Q: The target is peptidyl-tRNA hydrolase from Pseudomonadota: MSHDSMTPAGTATARRIIVVYRADLPMMTRAKGEVQFGHAVAGLLHQTDAALFAAYMADGQPKISMEVGSLNDLLRIQAKAFRRGVTAFLVEDAAHTVFDQPTITCIGLGPMTKTDGNSITRGAKMRS

The starting minibinder is: MPFSGDLYISQKPVEKGTDVKLRATATRDGFSYDWEFKRGQKVEDVEIIARKIGSDEEIPIDEEMKEYLLKKIQELVDNLGLN

This is the structural model for those sequences.
Amino acid sequence: MSHDSMTPAGTATARRIIVVYRADLPMMTRAKGEVQFGHAVAGLLHQTDAALFAAYMADGQPKISMEVGSLNDLLRIQAKAFRRGVTAFLVEDAAHTVFDQPTITCIGLGPMTKTDGNSITRGAKMRS
Amino acid sequence: MPFSGDLYISQKPVEKGTDVKLRATATRDGFSYDWEFKRGQKVEDVEIIARKIGSDEEIPIDEEMKEYLLKKIQELVDNLGLN
Repeated sequence: MSHDSMTPAGTATARRIIVVYRADLPMMTRAKGEVQFGHAVAGLLHQTDAALFAAYMADGQPKISMEVGSLNDLLRIQAKAFRRGVTAFLVEDAAHTVFDQPTITCIGLGPMTKTDGNSITRGAKMRS
Repeated sequence: MPFSGDLYISQKPVEKGTDVKLRATATRDGFSYDWEFKRGQKVEDVEIIARKIGSDEEIPIDEEMKEYLLKKIQELVDNLGLN
């Protein structure tokens, strides 16, 4: 099975979800990140209208995991999403789990076009 | 320590033109908190509607949660340039 079919199709209209993490959180475990990715996808799709949802599913549900170096970089992504009309789903982890205070950890974006995704996430890098 | 779960905040523009509005939803511990914000509105004037997720019934909002959300709304408004 070719993994290229799971990569965004490369057309400008192929819709994708991107979750962007902070890379500056050493207490963020791999398992916690995986769960937070799931929360973001569910939250974004719950708010996605039926036509966009059907298109996203038909595109193969493309998903991308990225990271930025700081909270400020993540907040810039939130602002870019707003300006482009793309839904953003911000996650703030509760203080009494792995962090000693409420901590913004990641943001989910989309579903959105390749063009919007590239514009909103310029400067972020792929995770792993 | 008044809250147990993660806080999720979703947001998107509702209208464009001279009257840009932000529609946002925060969820935590099985409750949703919905608000709208119009550019230039004072955050202290924002109405937050609390509901149990899956219900149309509005419920009273815990005052400590309300204070926390108003702080988060101000941070969001500042970040989005909606002051």

A: All structures and binding outcomes here are computed predictions, and none has been measured.

Q: Binder Asn79, in helix 1, touches target Leu75 and hydrogen-bonds to its backbone and to Gln78. What does N79K do?

A: The modelled interface deteriorates sharply. Lysine still touches Leu75 but makes neither hydrogen bond, suggesting that the short amide anchors this helix.

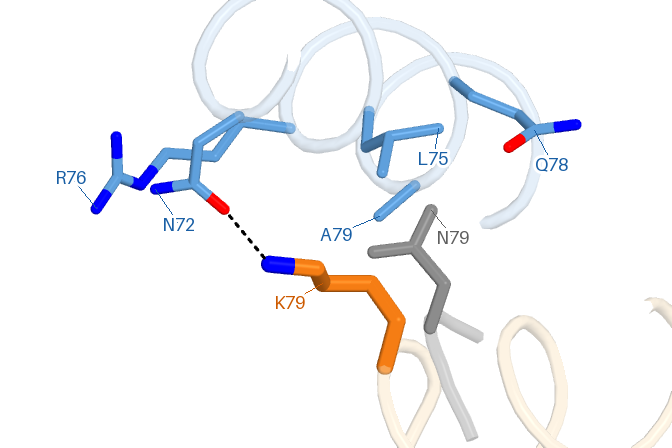
N79K beside target Leu75 and Gln78, with the old side chain gray, the new one orange and target residues blue. Dashes in these pictures mark polar contacts in a single prediction; the text goes by what most predictions agree on, which may be fewer bonds.

Q: In strand 1, binder Gln11 rests against target Ala88 and pairs with its backbone. What about Q11I?

A: Predicted affinity is higher, making this candidate the incumbent. The backbone bond persists, while binder Ser10 now touches target Gln47 without hydrogen-bonding. Isoleucine gains no contact, so its preference for strands may be the reason.

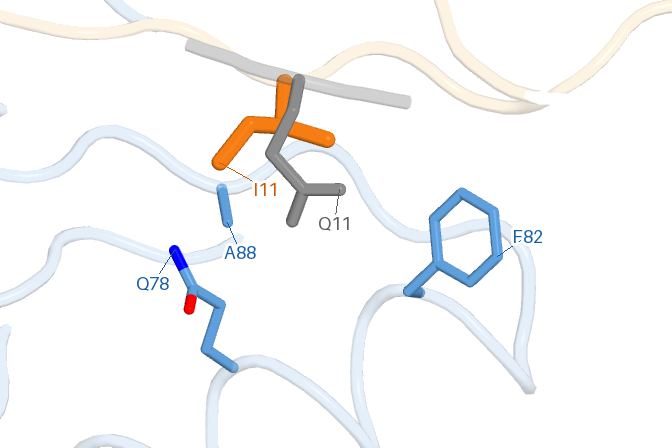
Q11I near target Gln78, Phe82 and Ala88.

Q: Binder Leu22, in strand 2, meets target Phe82, and Leu76, in helix 1, grazes target Gln78. How do L22I and L76D fare?

A: They score far below the incumbent. Both contacts survive, though binder Asp6 leaves target Asp93. Placing a charge in a hydrophobic helix position could be costly, but neither swap is isolated.

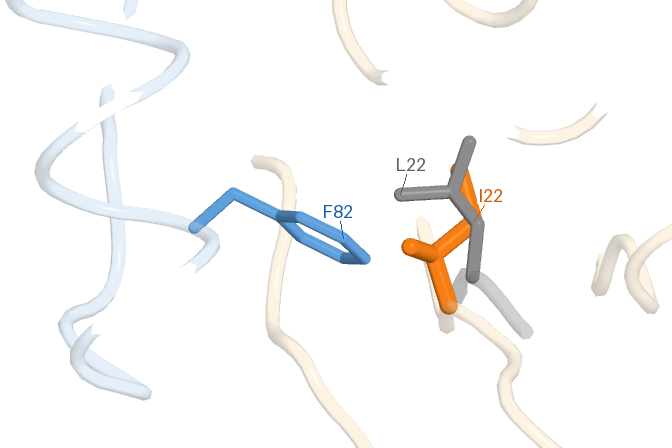
L22I beside target Phe82.

Q: Binder Leu7, in strand 1, lies against target Glu92 and pairs with its backbone. And L7Y?

A: It is a much poorer predicted binder. Tyrosine only brushes Glu92, and binder Asp6 loses its bond to target Ala94's backbone. The ring probably disrupts strand pairing.

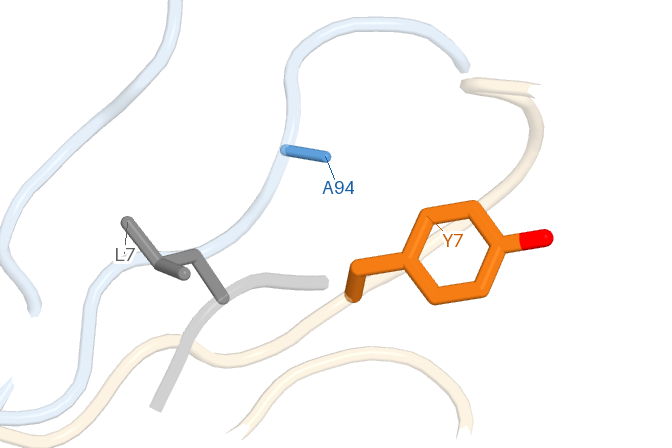
L7Y near target Ala94, with the old binder laid onto the new pose.

Q: Also in strand 1, Tyr8 touches target His39, Phe89 and Val91, hydrogen-bonding to His39, while Lys12 touches and bonds to target Gln47. What follows from Y8F with K12N?

A: The calculation favors the pair, and both carry forward. Phe8 keeps all three neighbors without the hydroxyl, and Asn12 bonds to target Gln47 and Thr87. Either swap could account for the gain.

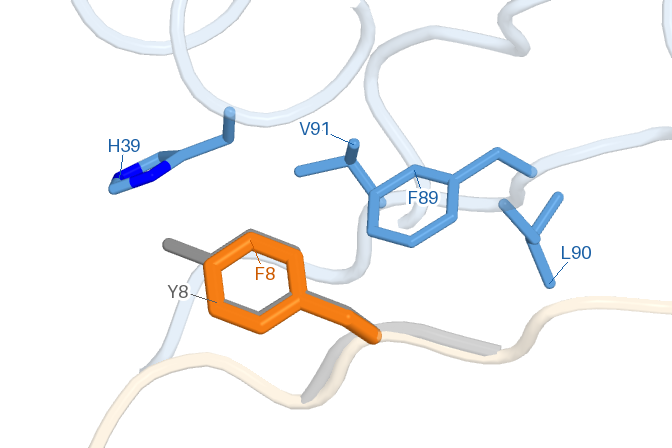
Y8F among target His39, Phe89 and Val91.

Q: Binder Phe8 now sits against those three target residues. What does F8D do?

A: Predicted affinity is far lower. Aspartate bonds to His39 and touches Phe89 but loses Val91. A small, charged group seems a poor match for this largely nonpolar patch.

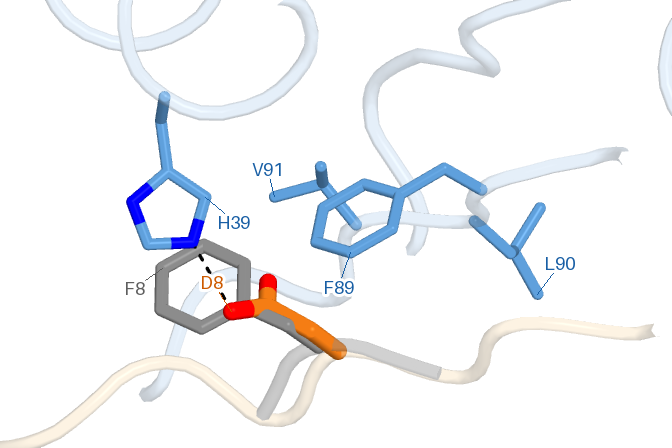
F8D among target His39, Phe89 and Val91.

Q: Binder Leu80, in helix 1, contacts target Ala79 and Phe82. What about L80V?

A: It scores about level with the incumbent, which stays. Valine reaches only Phe82, so the Ala79 contact appears dispensable.

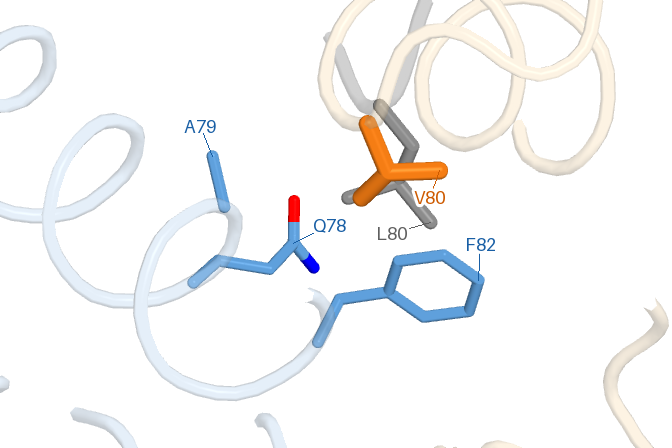
L80V near target Ala79 and Phe82.

Q: Binder Pro13, in strand 1, meets target Phe82, Gly85 and Val86; Lys72, in helix 1, forms a salt bridge with target Glu92. How do P13H and K72E fare?

A: They are strongly disfavored by the calculation, and the binder cannot be placed reliably. Glutamate may repel Glu92, and histidine may fit proline's niche poorly; their effects cannot be separated.

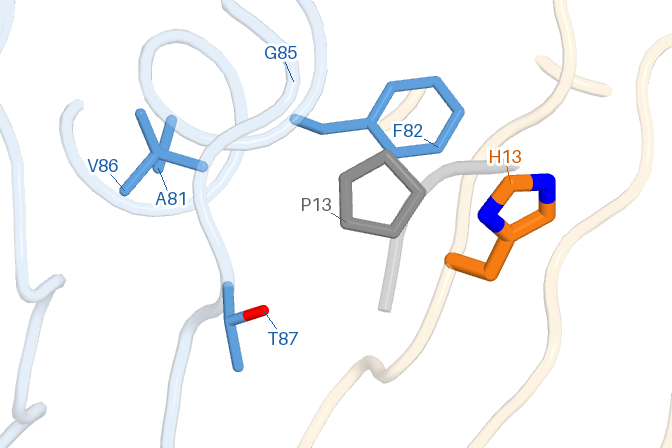
P13H near target Phe82, Gly85 and Val86, with the variant laid onto the earlier pose.

Q: Binder Phe3, in a loop, has no lasting target contact, and Asn12 bonds to target Gln47 and Thr87. What about F3R with N12T?

A: Predicted affinity is essentially unchanged, so neither is kept. Arg3 reaches target His96, while Thr12 merely skims Thr87. The changes may cancel, or both may matter little.

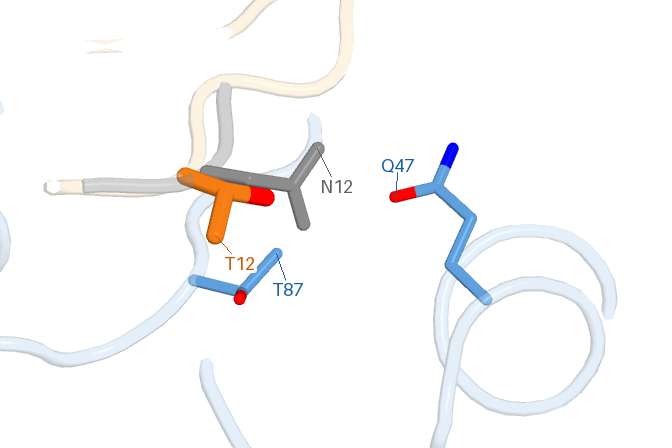
N12T near target Gln47 and Thr87.

Q: Binder loop residue Asp6 touches the like-charged target Asp93 and bonds to Ala94's backbone; binder Asn79 holds target Leu75 and Gln78. And D6I with N79F?

A: The modelled interface deteriorates greatly. Ile6 touches target His39 and Asp93, Phe79 touches target Leu75, Arg76 and Ala79, and the binder's N-terminus gains contacts. The lost side-chain hydrogen bonds plausibly outweigh all this, though neither swap can be blamed alone.

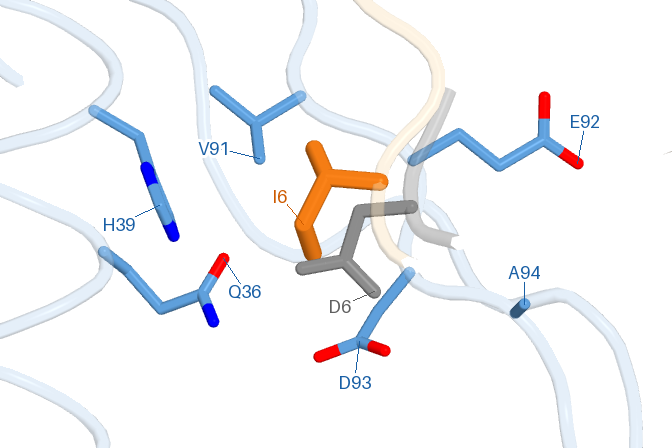
D6I near target His39, Asp93 and Ala94.

Q: Binder Ile11 pairs with target Ala88 through its backbone. What does I11Y do?

A: It scores far below the incumbent. Tyrosine touches target Gln78, Phe82 and Ala88 and bonds to Gln78's backbone, while binder Asn12 loses its bond to target Gln47. The added contacts don't explain the drop; crowding might.

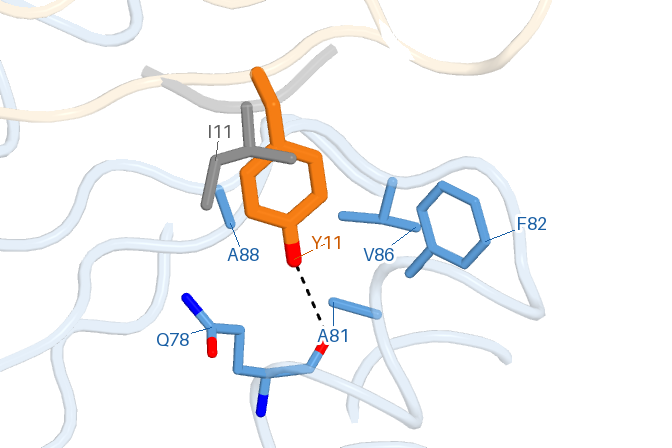
I11Y among target Gln78, Phe82 and Ala88.

Q: Binder Ser10, in strand 1, touches target Phe89. What about S10L?

A: This is a better predicted binder and becomes the incumbent. Leucine spans target Gln47, Thr87 and Phe89. Covering more surface probably outweighs the loss of binder Asn12's bond to Gln47.

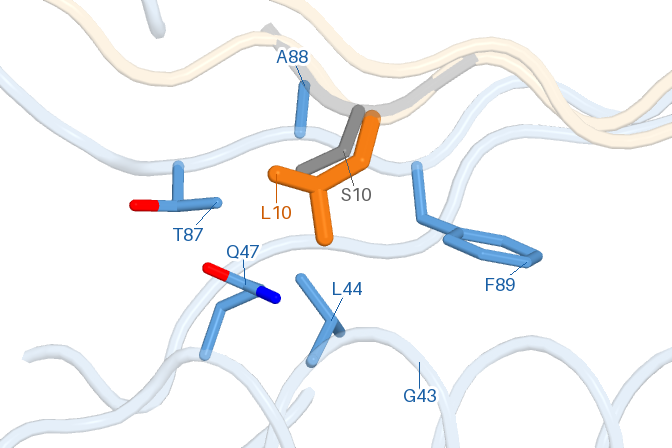
S10L among target Gln47, Thr87 and Phe89.

Q: Binder Phe8 still covers target His39, Phe89 and Val91. How does F8Q fare?

A: Predicted affinity is lower. Like aspartate, glutamine misses Val91, although binder Leu10 gains target Leu44. The patch seems to prefer an aromatic ring.

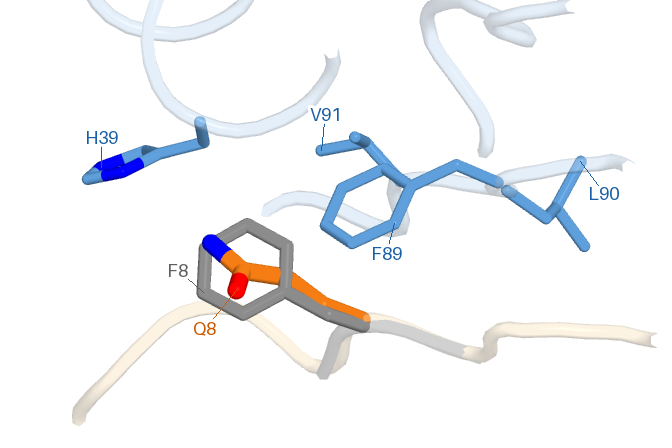
F8Q among target His39, Phe89 and Val91.

Q: Binder Gly5, in a loop, grazes target Ala94, and Lys72 pairs with target Glu92. What about G5N with K72R?

A: The calculation disfavors them. Arginine keeps the salt bridge, and asparagine brushes target Ala94 and His96, so the contacts offer no clear explanation.

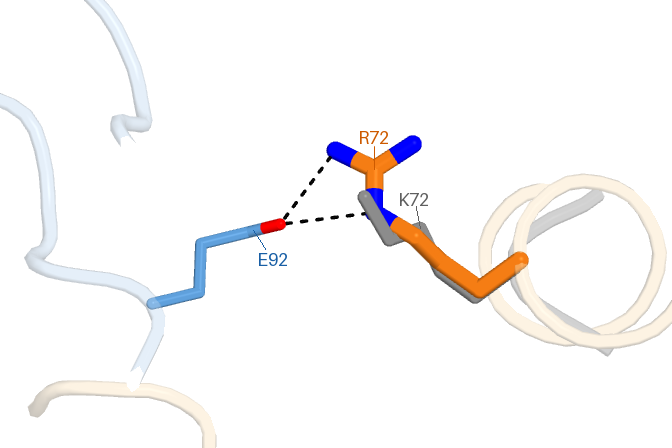
K72R beside target Glu92.

Q: Binder Leu7 has both backbone and side-chain contact with target Glu92. And L7A?

A: The modelled interface deteriorates markedly. The backbone bond remains but the packing goes, and binder Asn12 releases target Thr87. New contacts from binder Asp6 to target His39 and binder Val20 to target Phe82 apparently cannot replace leucine's bulk.

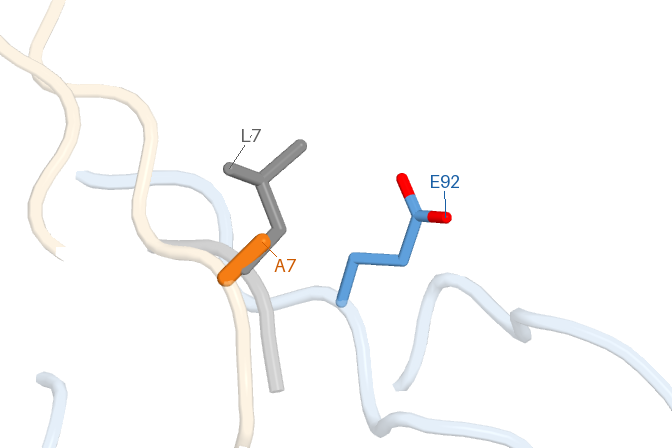
L7A beside target Glu92.

Q: Binder Met1, at the loop's tip, has no stable target contact, and Ile11 pairs with target Ala88. What do M1Y and I11W do?

A: The candidate scores far below the incumbent, with no trustworthy binding position. Tryptophan may be too bulky, echoing tyrosine at 11, but M1Y could contribute.

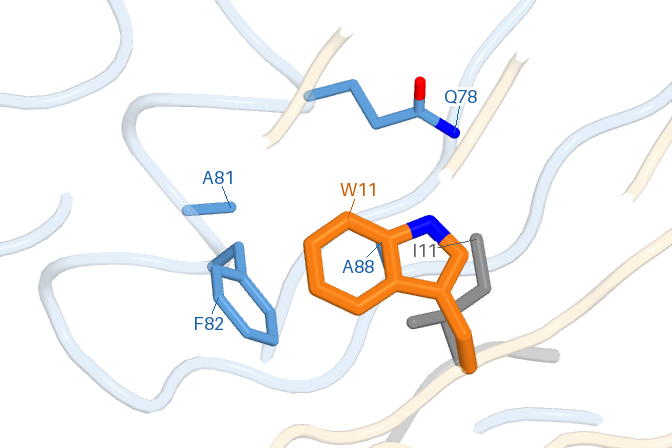
I11W near target Gln78, Phe82 and Ala88, with the variant laid onto the earlier pose.

Q: I11Q restores the original residue opposite target Ala88, where isoleucine makes a backbone bond. What happens?

A: Predicted affinity is much lower, and the binder's placement becomes uncertain. Glutamine paired with Ala88 in the starting design, so isoleucine's strand preference may matter more alongside the swaps kept since.

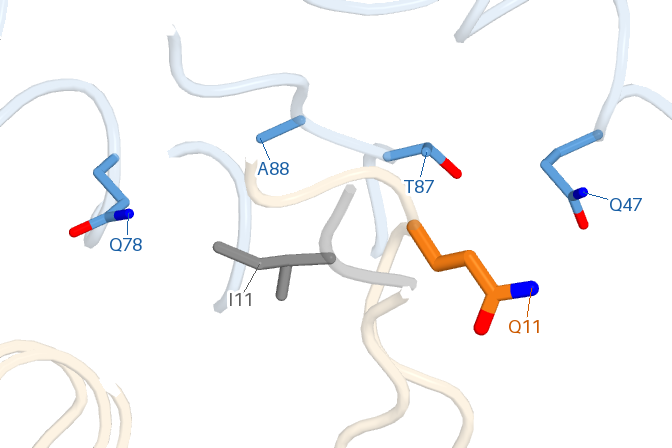
I11Q near target Gln78 and Ala88, with the variant laid onto the earlier pose.

Q: Binder Leu7 lies along the acidic target Glu92. What about L7K?

A: It is a far poorer predicted binder. The binder shifts, lysine hardly reaches Glu92, and contacts with target Asp93, Ala94 and Thr87 disappear. With tyrosine and alanine also disfavored, leucine's size and nonpolar shape seem important.

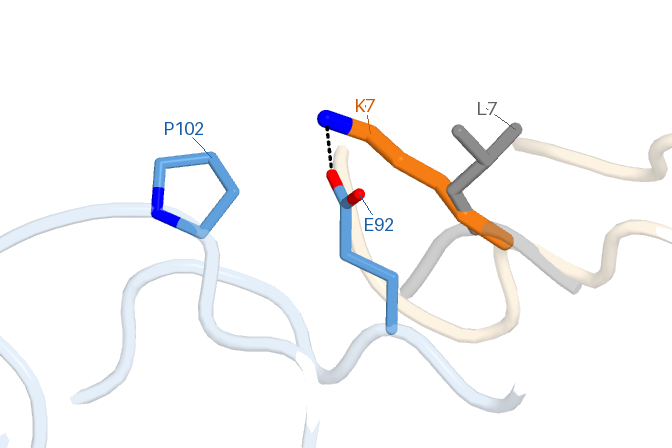
L7K near target Glu92 and Pro102.

Q: Binder Gly5 skims target Ala94, and Leu10 covers target Gln47, Thr87 and Phe89. How do G5A and L10I fare?

A: They are heavily disfavored by the calculation. Both positions keep their neighbors; binder Ile11 gains target Gln78, and binder Pro13 loses target Val86. Lost glycine flexibility or altered branching at 10 could be responsible.

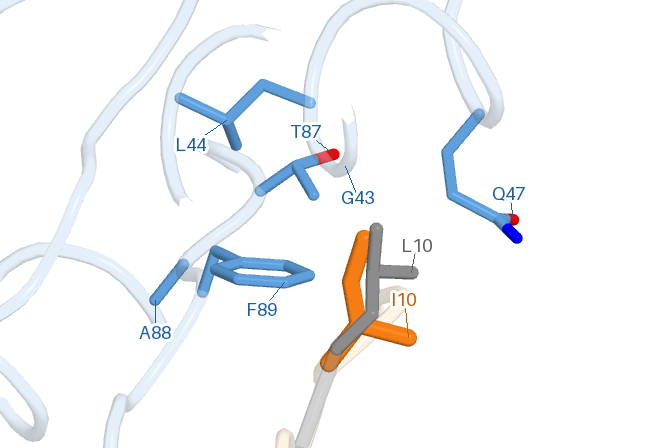
L10I among target Gln47, Thr87 and Phe89.

Q: Which design comes out best?

A: The incumbent carrying Y8F, S10L, Q11I and K12N, a far better predicted binder than the start: MPFSGDLFILINPVEKGTDVKLRATATRDGFSYDWEFKRGQKVEDVEIIARKIGSDEEIPIDEEMKEYLLKKIQELVDNLGLN

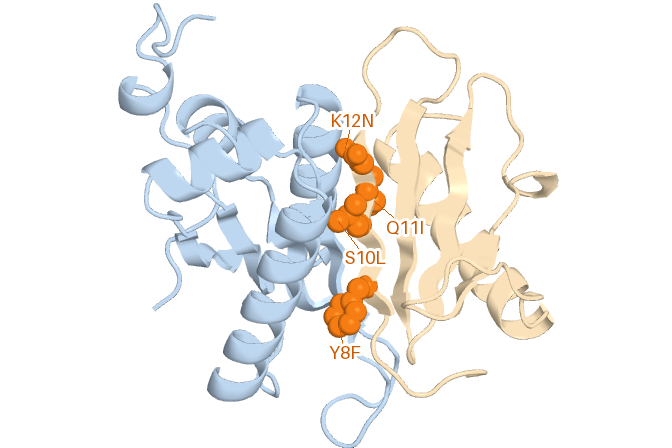
The final complex, with the target pale blue, the binder pale orange and the changed side chains as orange spheres.

Q: What does this target want from a binder?

A: The predictions favor a strand whose positions 7, 9 and 11 pair with the backbone of target Glu92, Leu90 and Ala88. Along it they favor leucine at 7, an aromatic ring at 8 over target His39, Phe89 and Val91, leucine at 10 and isoleucine at 11.

Binder Pro13, Leu22, Leu80 and Leu82 surround target Phe82, with valine tolerated at 80. Binder Asn79 supplies hydrogen bonds to target Leu75 and Gln78. Binder Tyr68 and Lys72 engage target Glu92, though neither is varied alone.

The calculation disfavors small or nonaromatic polar residues at 8, tyrosine or glutamine at 11, lysine at 79, and every replacement tried for Leu7. Both candidates replacing Gly5 also score lower, though each carries a second swap. Extra contacts alone do not ensure higher predicted affinity.